# An antibody Fv against a BrnT family toxin

The target was a BrnT family toxin from Alphaproteobacteria: MAIVFDPEKNAHNIATRGISFEEAAAFDWSASSIGRDLRRDYGEDRYIAVGPIRDRLHVLVFTIRGADIRVISLRRANDREQAAHAEKARPLSDR

The starting Fv, with its heavy chain (HC) and light chain (LC) each numbered sequentially, was the first reference: VH: QVQLVQSGAEVKKPGSSVKVSCKASGYTSNRYLNSWVRQAPGQGLEYLGYIMPLFDFINYNDKFKGRVTITADKSTSTAYMELSSLRSEDTAVYYCARHPIFTADTGLPVWGQGTMVTVSS VL: DVVMTQSPLSLPVTLGQPASISCRSSQSLLNSNGDNKLYWFQQRPGQSPRRLIYKASNRASGVPDRFSGSGSGTDFTLKISRVEAEDVGVYYCMQAIEVPFTFGQGTKLEIK

All structures and binding outcomes described here were predicted by computer, not measured.

## The heavy-chain loops and CDR-L1

The first candidate combined D to E at HC position 56 with T to F at HC position 103, and predicted binding was essentially unaltered. Neither acidic residue at HC 56 held a contact with the target. HC T103 had formed a backbone-to-backbone hydrogen bond with target M1, which the phenylalanine only grazed, so that bond appeared dispensable.

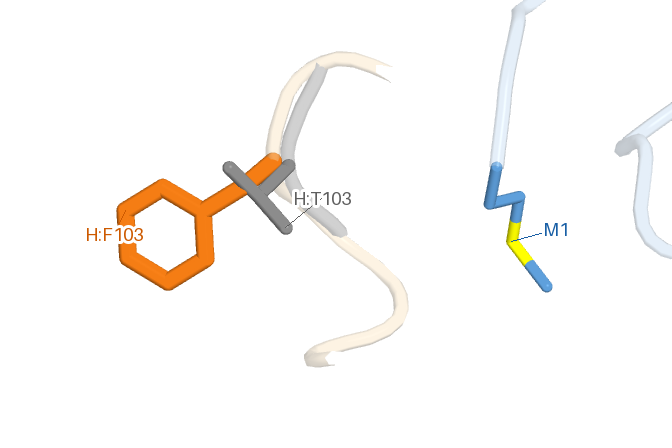
T to F at HC position 103 beside target M1, with the old side chain gray, the new one orange and the target blue. In every panel, a dashed line is a polar contact in that particular model; the description keeps to bonds found in a majority of the models.

Three HC edits, F to D at position 55, F to V at position 102 and A to L at position 104, were predicted to make binding far weaker. HC F55 had rested against target I34, Y47, F62 and I64, and HC F102 against target W29, while HC A104 had no stable partner. The candidate could not be placed reliably. A charge facing hydrophobic strand residues was a plausible cause, though these edits were not separated here.

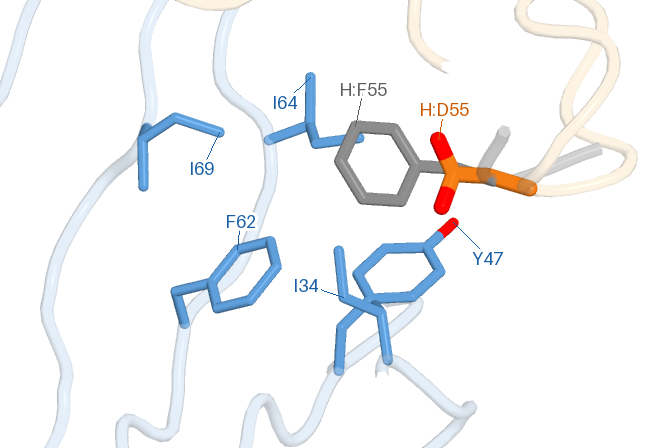
F to D at HC position 55, overlaid on the reference pose near target I34, Y47, F62, I64 and I69.

R to K at HC position 31, F to W at HC position 57 and N to D at LC position 31 were computed against the reference, with a negative outcome for binding. The original residues had, respectively, hydrogen-bonded to the target W29 backbone, leaned on target I64 and hydrogen-bonded to target D68. Repulsion between the new aspartate and target D68 was possible, but no dependable pose emerged to support the idea.

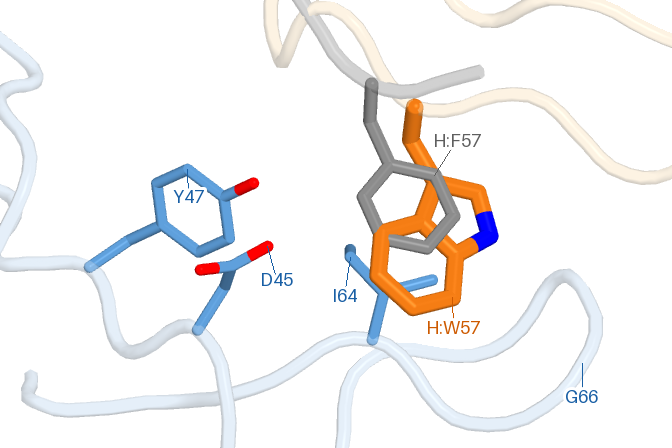
F to W at HC position 57, with target D45, Y47, I64 and G66.

With F to V at HC position 102 and N to P at LC position 33, modelled affinity was maintained. The smaller valine scarcely reached target W29. Proline, which cannot donate a hydrogen bond, stayed against target V4 but lost the bond to the target I3 backbone. The bonds from HC T103 to target M1 and LC N31 to target D68 also disappeared. The contacts did not explain why these losses cost so little.

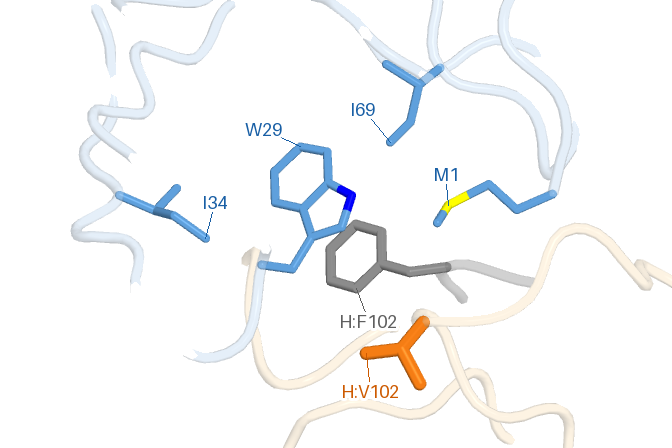
F to V at HC position 102, with target M1, W29, I34 and I69.

T to S at HC position 103 and N to S at LC position 33 were evaluated together, and the predicted effect on binding was neutral. LC S33 preserved the bond to the target I3 backbone without packing against target V4, and HC S103 only brushed target M1. Elsewhere, the HC F55 backbone gained a hydrogen bond to target Y47, while HC L33 came away from target A67.

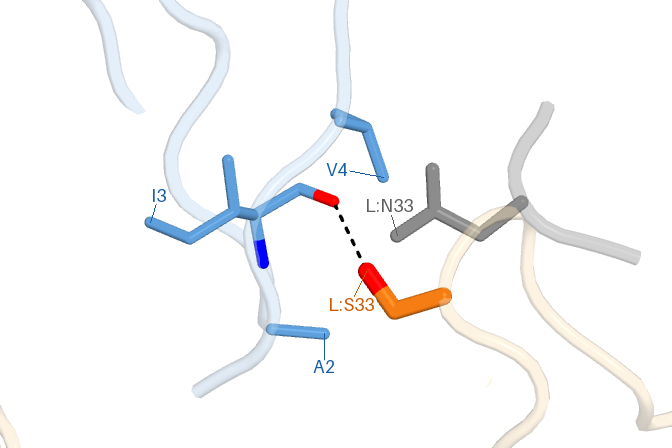
N to S at LC position 33, with target A2, I3 and V4.

## CDR-H2 and the target's strands

In silico, the affinity of a candidate carrying only F to D at HC position 55 declined steeply relative to the reference. The ring that had lain against target I34, Y47, F62 and I64 was gone, and no trustworthy pose remained. This edit was thus sufficient for a large loss, probably because a short carboxylate covers little nonpolar surface and is costly to remove from water.

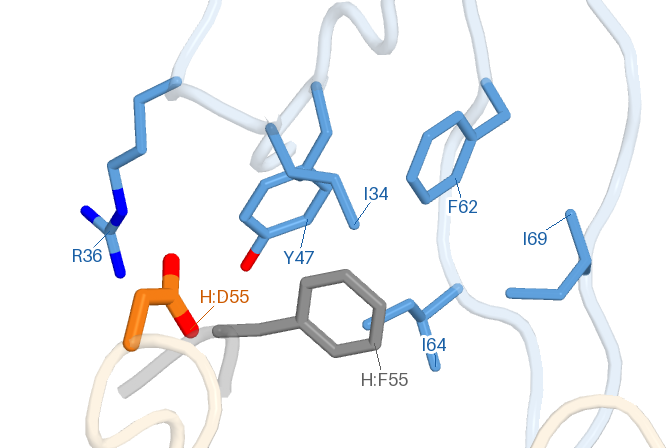
F to D at HC position 55, overlaid on the reference pose near target I34, R36, Y47, F62 and I64.

In this binder, F to E at HC position 55, N to D at LC position 33 and F to S at LC position 101 greatly reduced predicted binding. LC F101 had covered target G66 and A67, and LC N33 had engaged target I3 and V4, but the new contacts could not be assigned. Glutamate presumably suited the hydrophobic patch as poorly as aspartate, although the LC edits may have contributed.

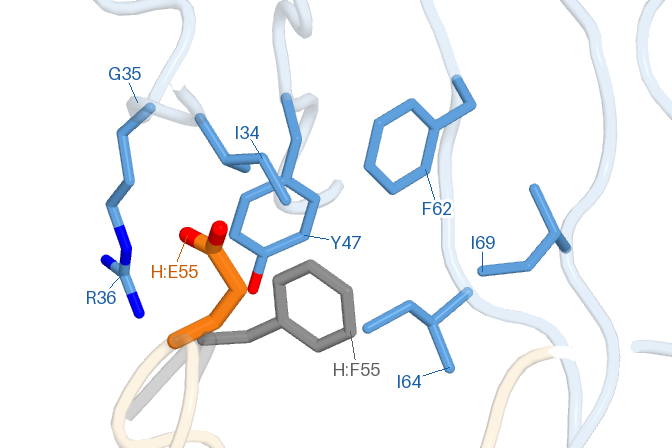
F to E at HC position 55, overlaid on the reference pose near target I34, R36, Y47, F62 and I64.

## Around target W29, I64 and G66

R to E at HC position 31 was predicted to leave binding much the same. Arginine had donated a hydrogen bond to the target W29 backbone, whereas glutamate merely skimmed target S30. Packing also lapsed between HC L33 and target A67, and between LC N33 and target V4. Tolerance of a charge reversal suggested that this CDR-H1 side chain contributed little.

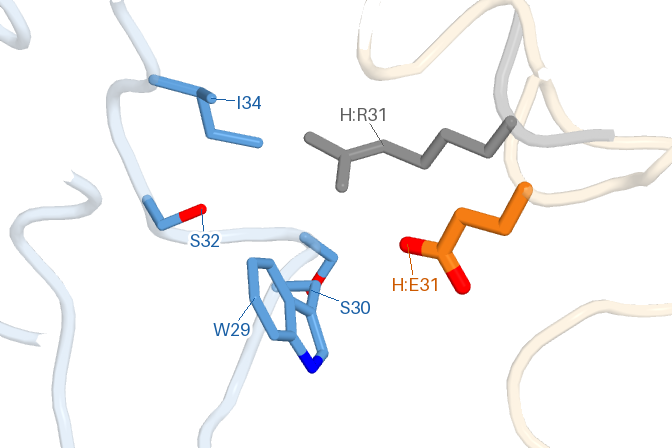
R to E at HC position 31, with target W29, S30, S32 and I34.

Computed against the reference, F to Y at HC position 57, A to L at HC position 104 and V to D at LC position 99 gave a flat binding outcome. Tyrosine retained the packing against target I64, and leucine found no lasting partner. LC D99 hydrogen-bonded to the backbone of target G66, which valine had hardly touched, but HC Y50 lost its own bond there. At target M1, HC F102 gained packing as HC T103 lost its bond. These exchanges may have cancelled out.

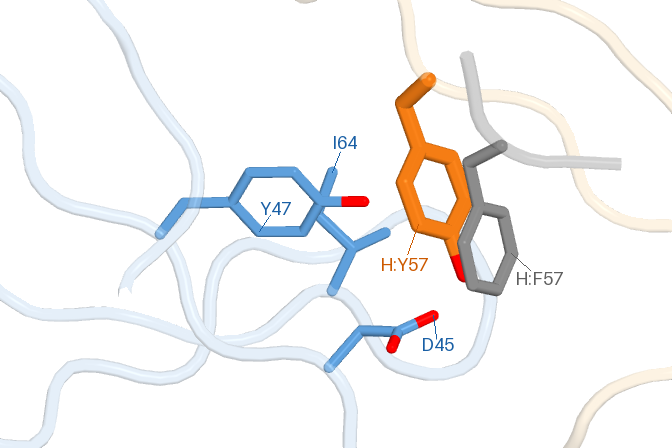
F to Y at HC position 57, with target D45, Y47 and I64.

With the HC edits F to Y at position 55, T to H at position 103 and A to L at position 104, predicted affinity decreased sharply. The pose was too uncertain to show what became of the contacts with the strands and target M1. Other edits at HC 103, and leucine at HC 104, had been tolerated, so suspicion fell on a tyrosine hydroxyl entering the nonpolar patch. That edit was never tested alone.

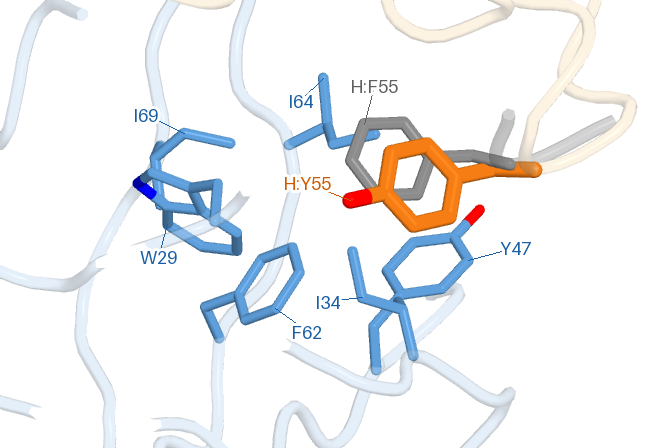
F to Y at HC position 55, overlaid on the reference pose near target W29, I34, Y47, F62, I64 and I69.

## Around target M1 and Y47

T to V at HC position 103 was assessed alone, and its computed effect on binding was neutral. Valine is close to threonine in shape and kept the hydrogen bond to target M1. Since that bond joined two backbones, it had no evident need for the threonine hydroxyl. The starting Fv remained the reference.

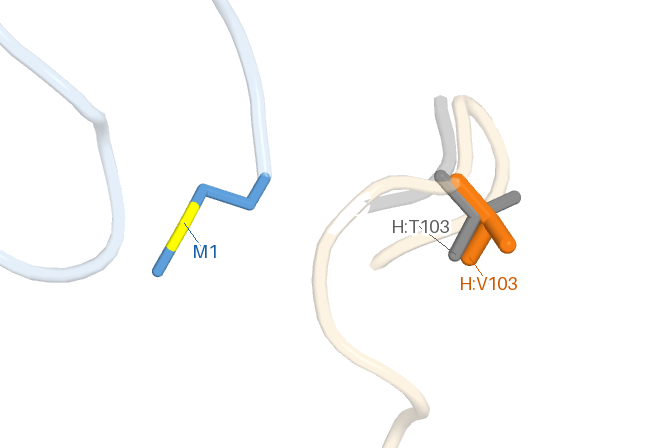
T to V at HC position 103, with target M1.

For F to H at HC position 57, affinity in silico improved over the reference. Phenylalanine had contacted target I64; histidine kept that contact while both packing against and hydrogen-bonding to target Y47. Its compact ring with polar nitrogens probably suited a site offering both an aliphatic surface and a tyrosine. Although LC N33 slipped off target V4, this candidate became the reference.

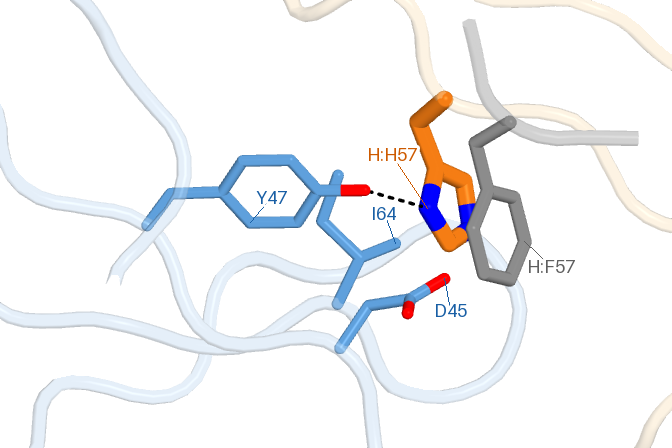
F to H at HC position 57, with target D45, Y47 and I64.

In that background, I to L at HC position 101 and V to G at LC position 99 boosted predicted binding. Leucine lay against target M1 without the backbone hydrogen bond that isoleucine had made, and HC F102 gained packing on the same methionine. Glycine, like valine, only grazed target G66. A better fit around target M1 was conceivable, but the contacts gave no clear explanation. Both edits were carried forward.

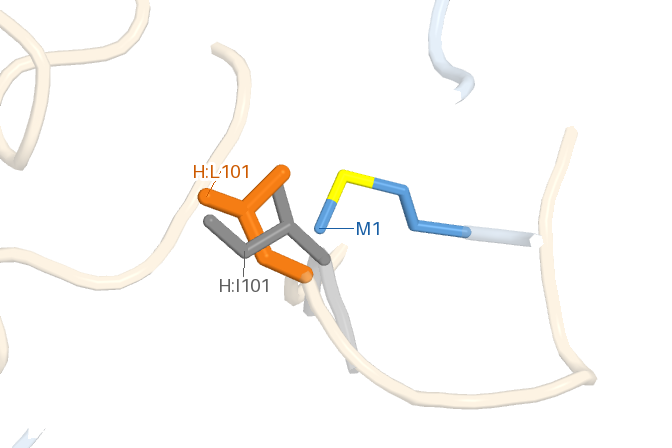
I to L at HC position 101, with target M1.

Y to E at HC position 50, paired with L back to I at HC position 101, was predicted to make binding weaker. HC Y50 had hydrogen-bonded to the target G66 backbone, whereas glutamate, normally unable to donate such a bond, made no persistent contact. Isoleucine still lay against target M1. The lost bond offered a likely reason, but the reversion could have shared the blame. Neither edit was kept.

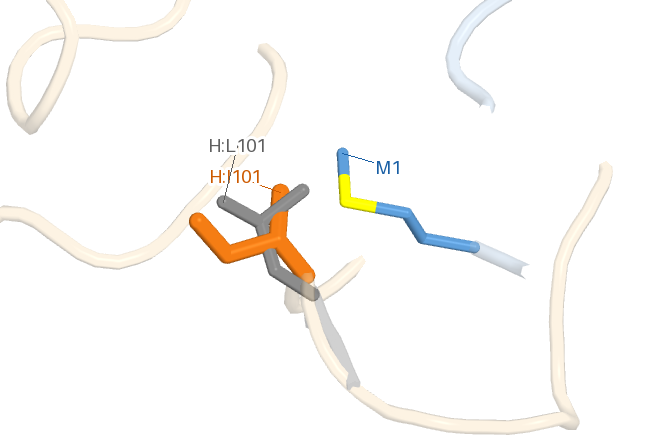
L to I at HC position 101, with target M1.

## The CDR3 loops and the strand surface

F to N at HC position 102, T to K at HC position 103 and I to W at LC position 97 were computed against the reference, with a positive outcome for binding. Asparagine gave up the packing on target M1 and W29, while lysine kept the backbone bond to target M1. LC I97 had hardly reached target R65 and G66, but tryptophan settled against the arginine, a common partner for a broad aromatic face.

Elsewhere, HC L101 gained a backbone bond to target M1, HC T106 met target A67, and LC N31 hydrogen-bonded to target R65. HC M52 left target A67, and LC N33 lost its bond to target I3. No single edit could be credited, and all three entered the reference.

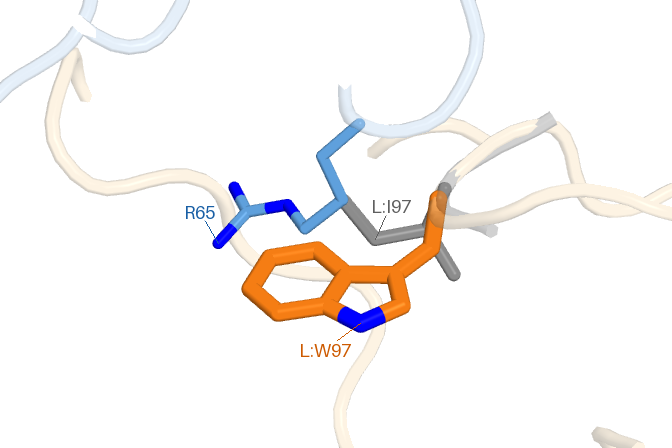
I to W at LC position 97, with target R65.

With F to L at HC position 55, modelled affinity decreased greatly. In this reference, phenylalanine reached target M1, W29, I34, F62, I64 and I69, of which leucine retained only I34, F62 and I64. New contacts from LC N31 to target V4 and LC S32 to the target F5 backbone did not compensate. Hydrophobicity alone appeared insufficient without the ring's size and shape, and the edit was dropped.

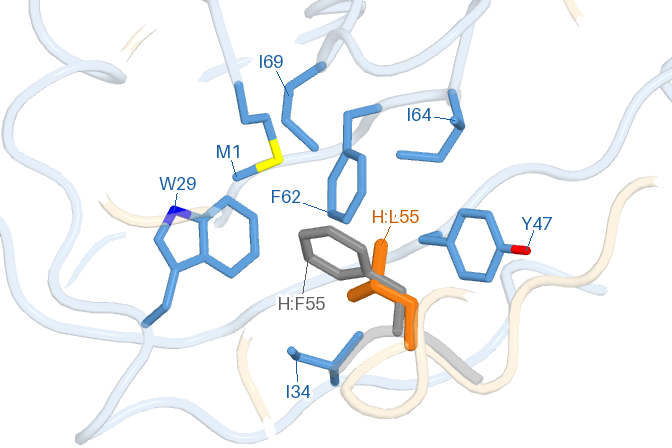
F to L at HC position 55, with target M1, W29, I34, F62, I64 and I69.

## The interface as a whole

The best design overall carried HC H57, L101, N102 and K103 with LC W97 and G99, and was predicted, with a confidently modelled interface, to bind far better than the start: VH: QVQLVQSGAEVKKPGSSVKVSCKASGYTSNRYLNSWVRQAPGQGLEYLGYIMPLFDHINYNDKFKGRVTITADKSTSTAYMELSSLRSEDTAVYYCARHPLNKADTGLPVWGQGTMVTVSS VL: DVVMTQSPLSLPVTLGQPASISCRSSQSLLNSNGDNKLYWFQQRPGQSPRRLIYKASNRASGVPDRFSGSGSGTDFTLKISRVEAEDVGVYYCMQAWEGPFTFGQGTKLEIK

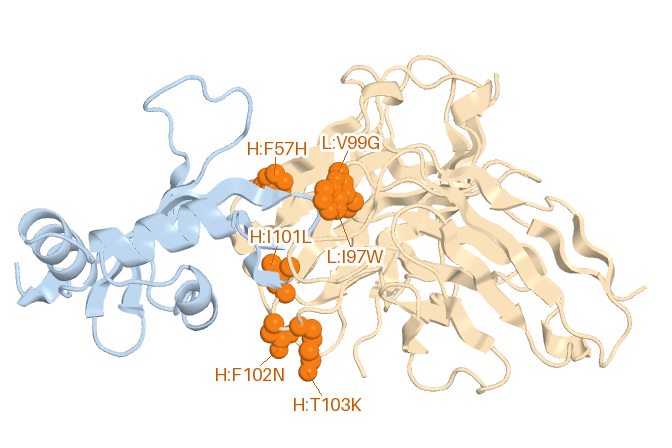
The final complex, with the target pale blue, the binder pale orange and side chains that differ from the start as orange spheres.

Above all, the predictions favored phenylalanine at HC 55 against the target's hydrophobic strands, with histidine at HC 57 engaging target Y47. The preferred design held the target's R65 to D68 turn through hydrogen bonds from HC Y50 and LC N31, a salt bridge from LC K37, and aromatic packing from LC W97 and F101. HC L101 and K103 held target M1 through their backbones. Support for these latter residues came from contacts and combined edits, so their individual value was less certain.

HC 31, 102 and 103 and LC 33 accepted varied side chains. The predictions argued against a negative charge or a smaller aliphatic residue at HC 55 and, more tentatively, against tyrosine there or acidic residues at HC 50 and LC 31.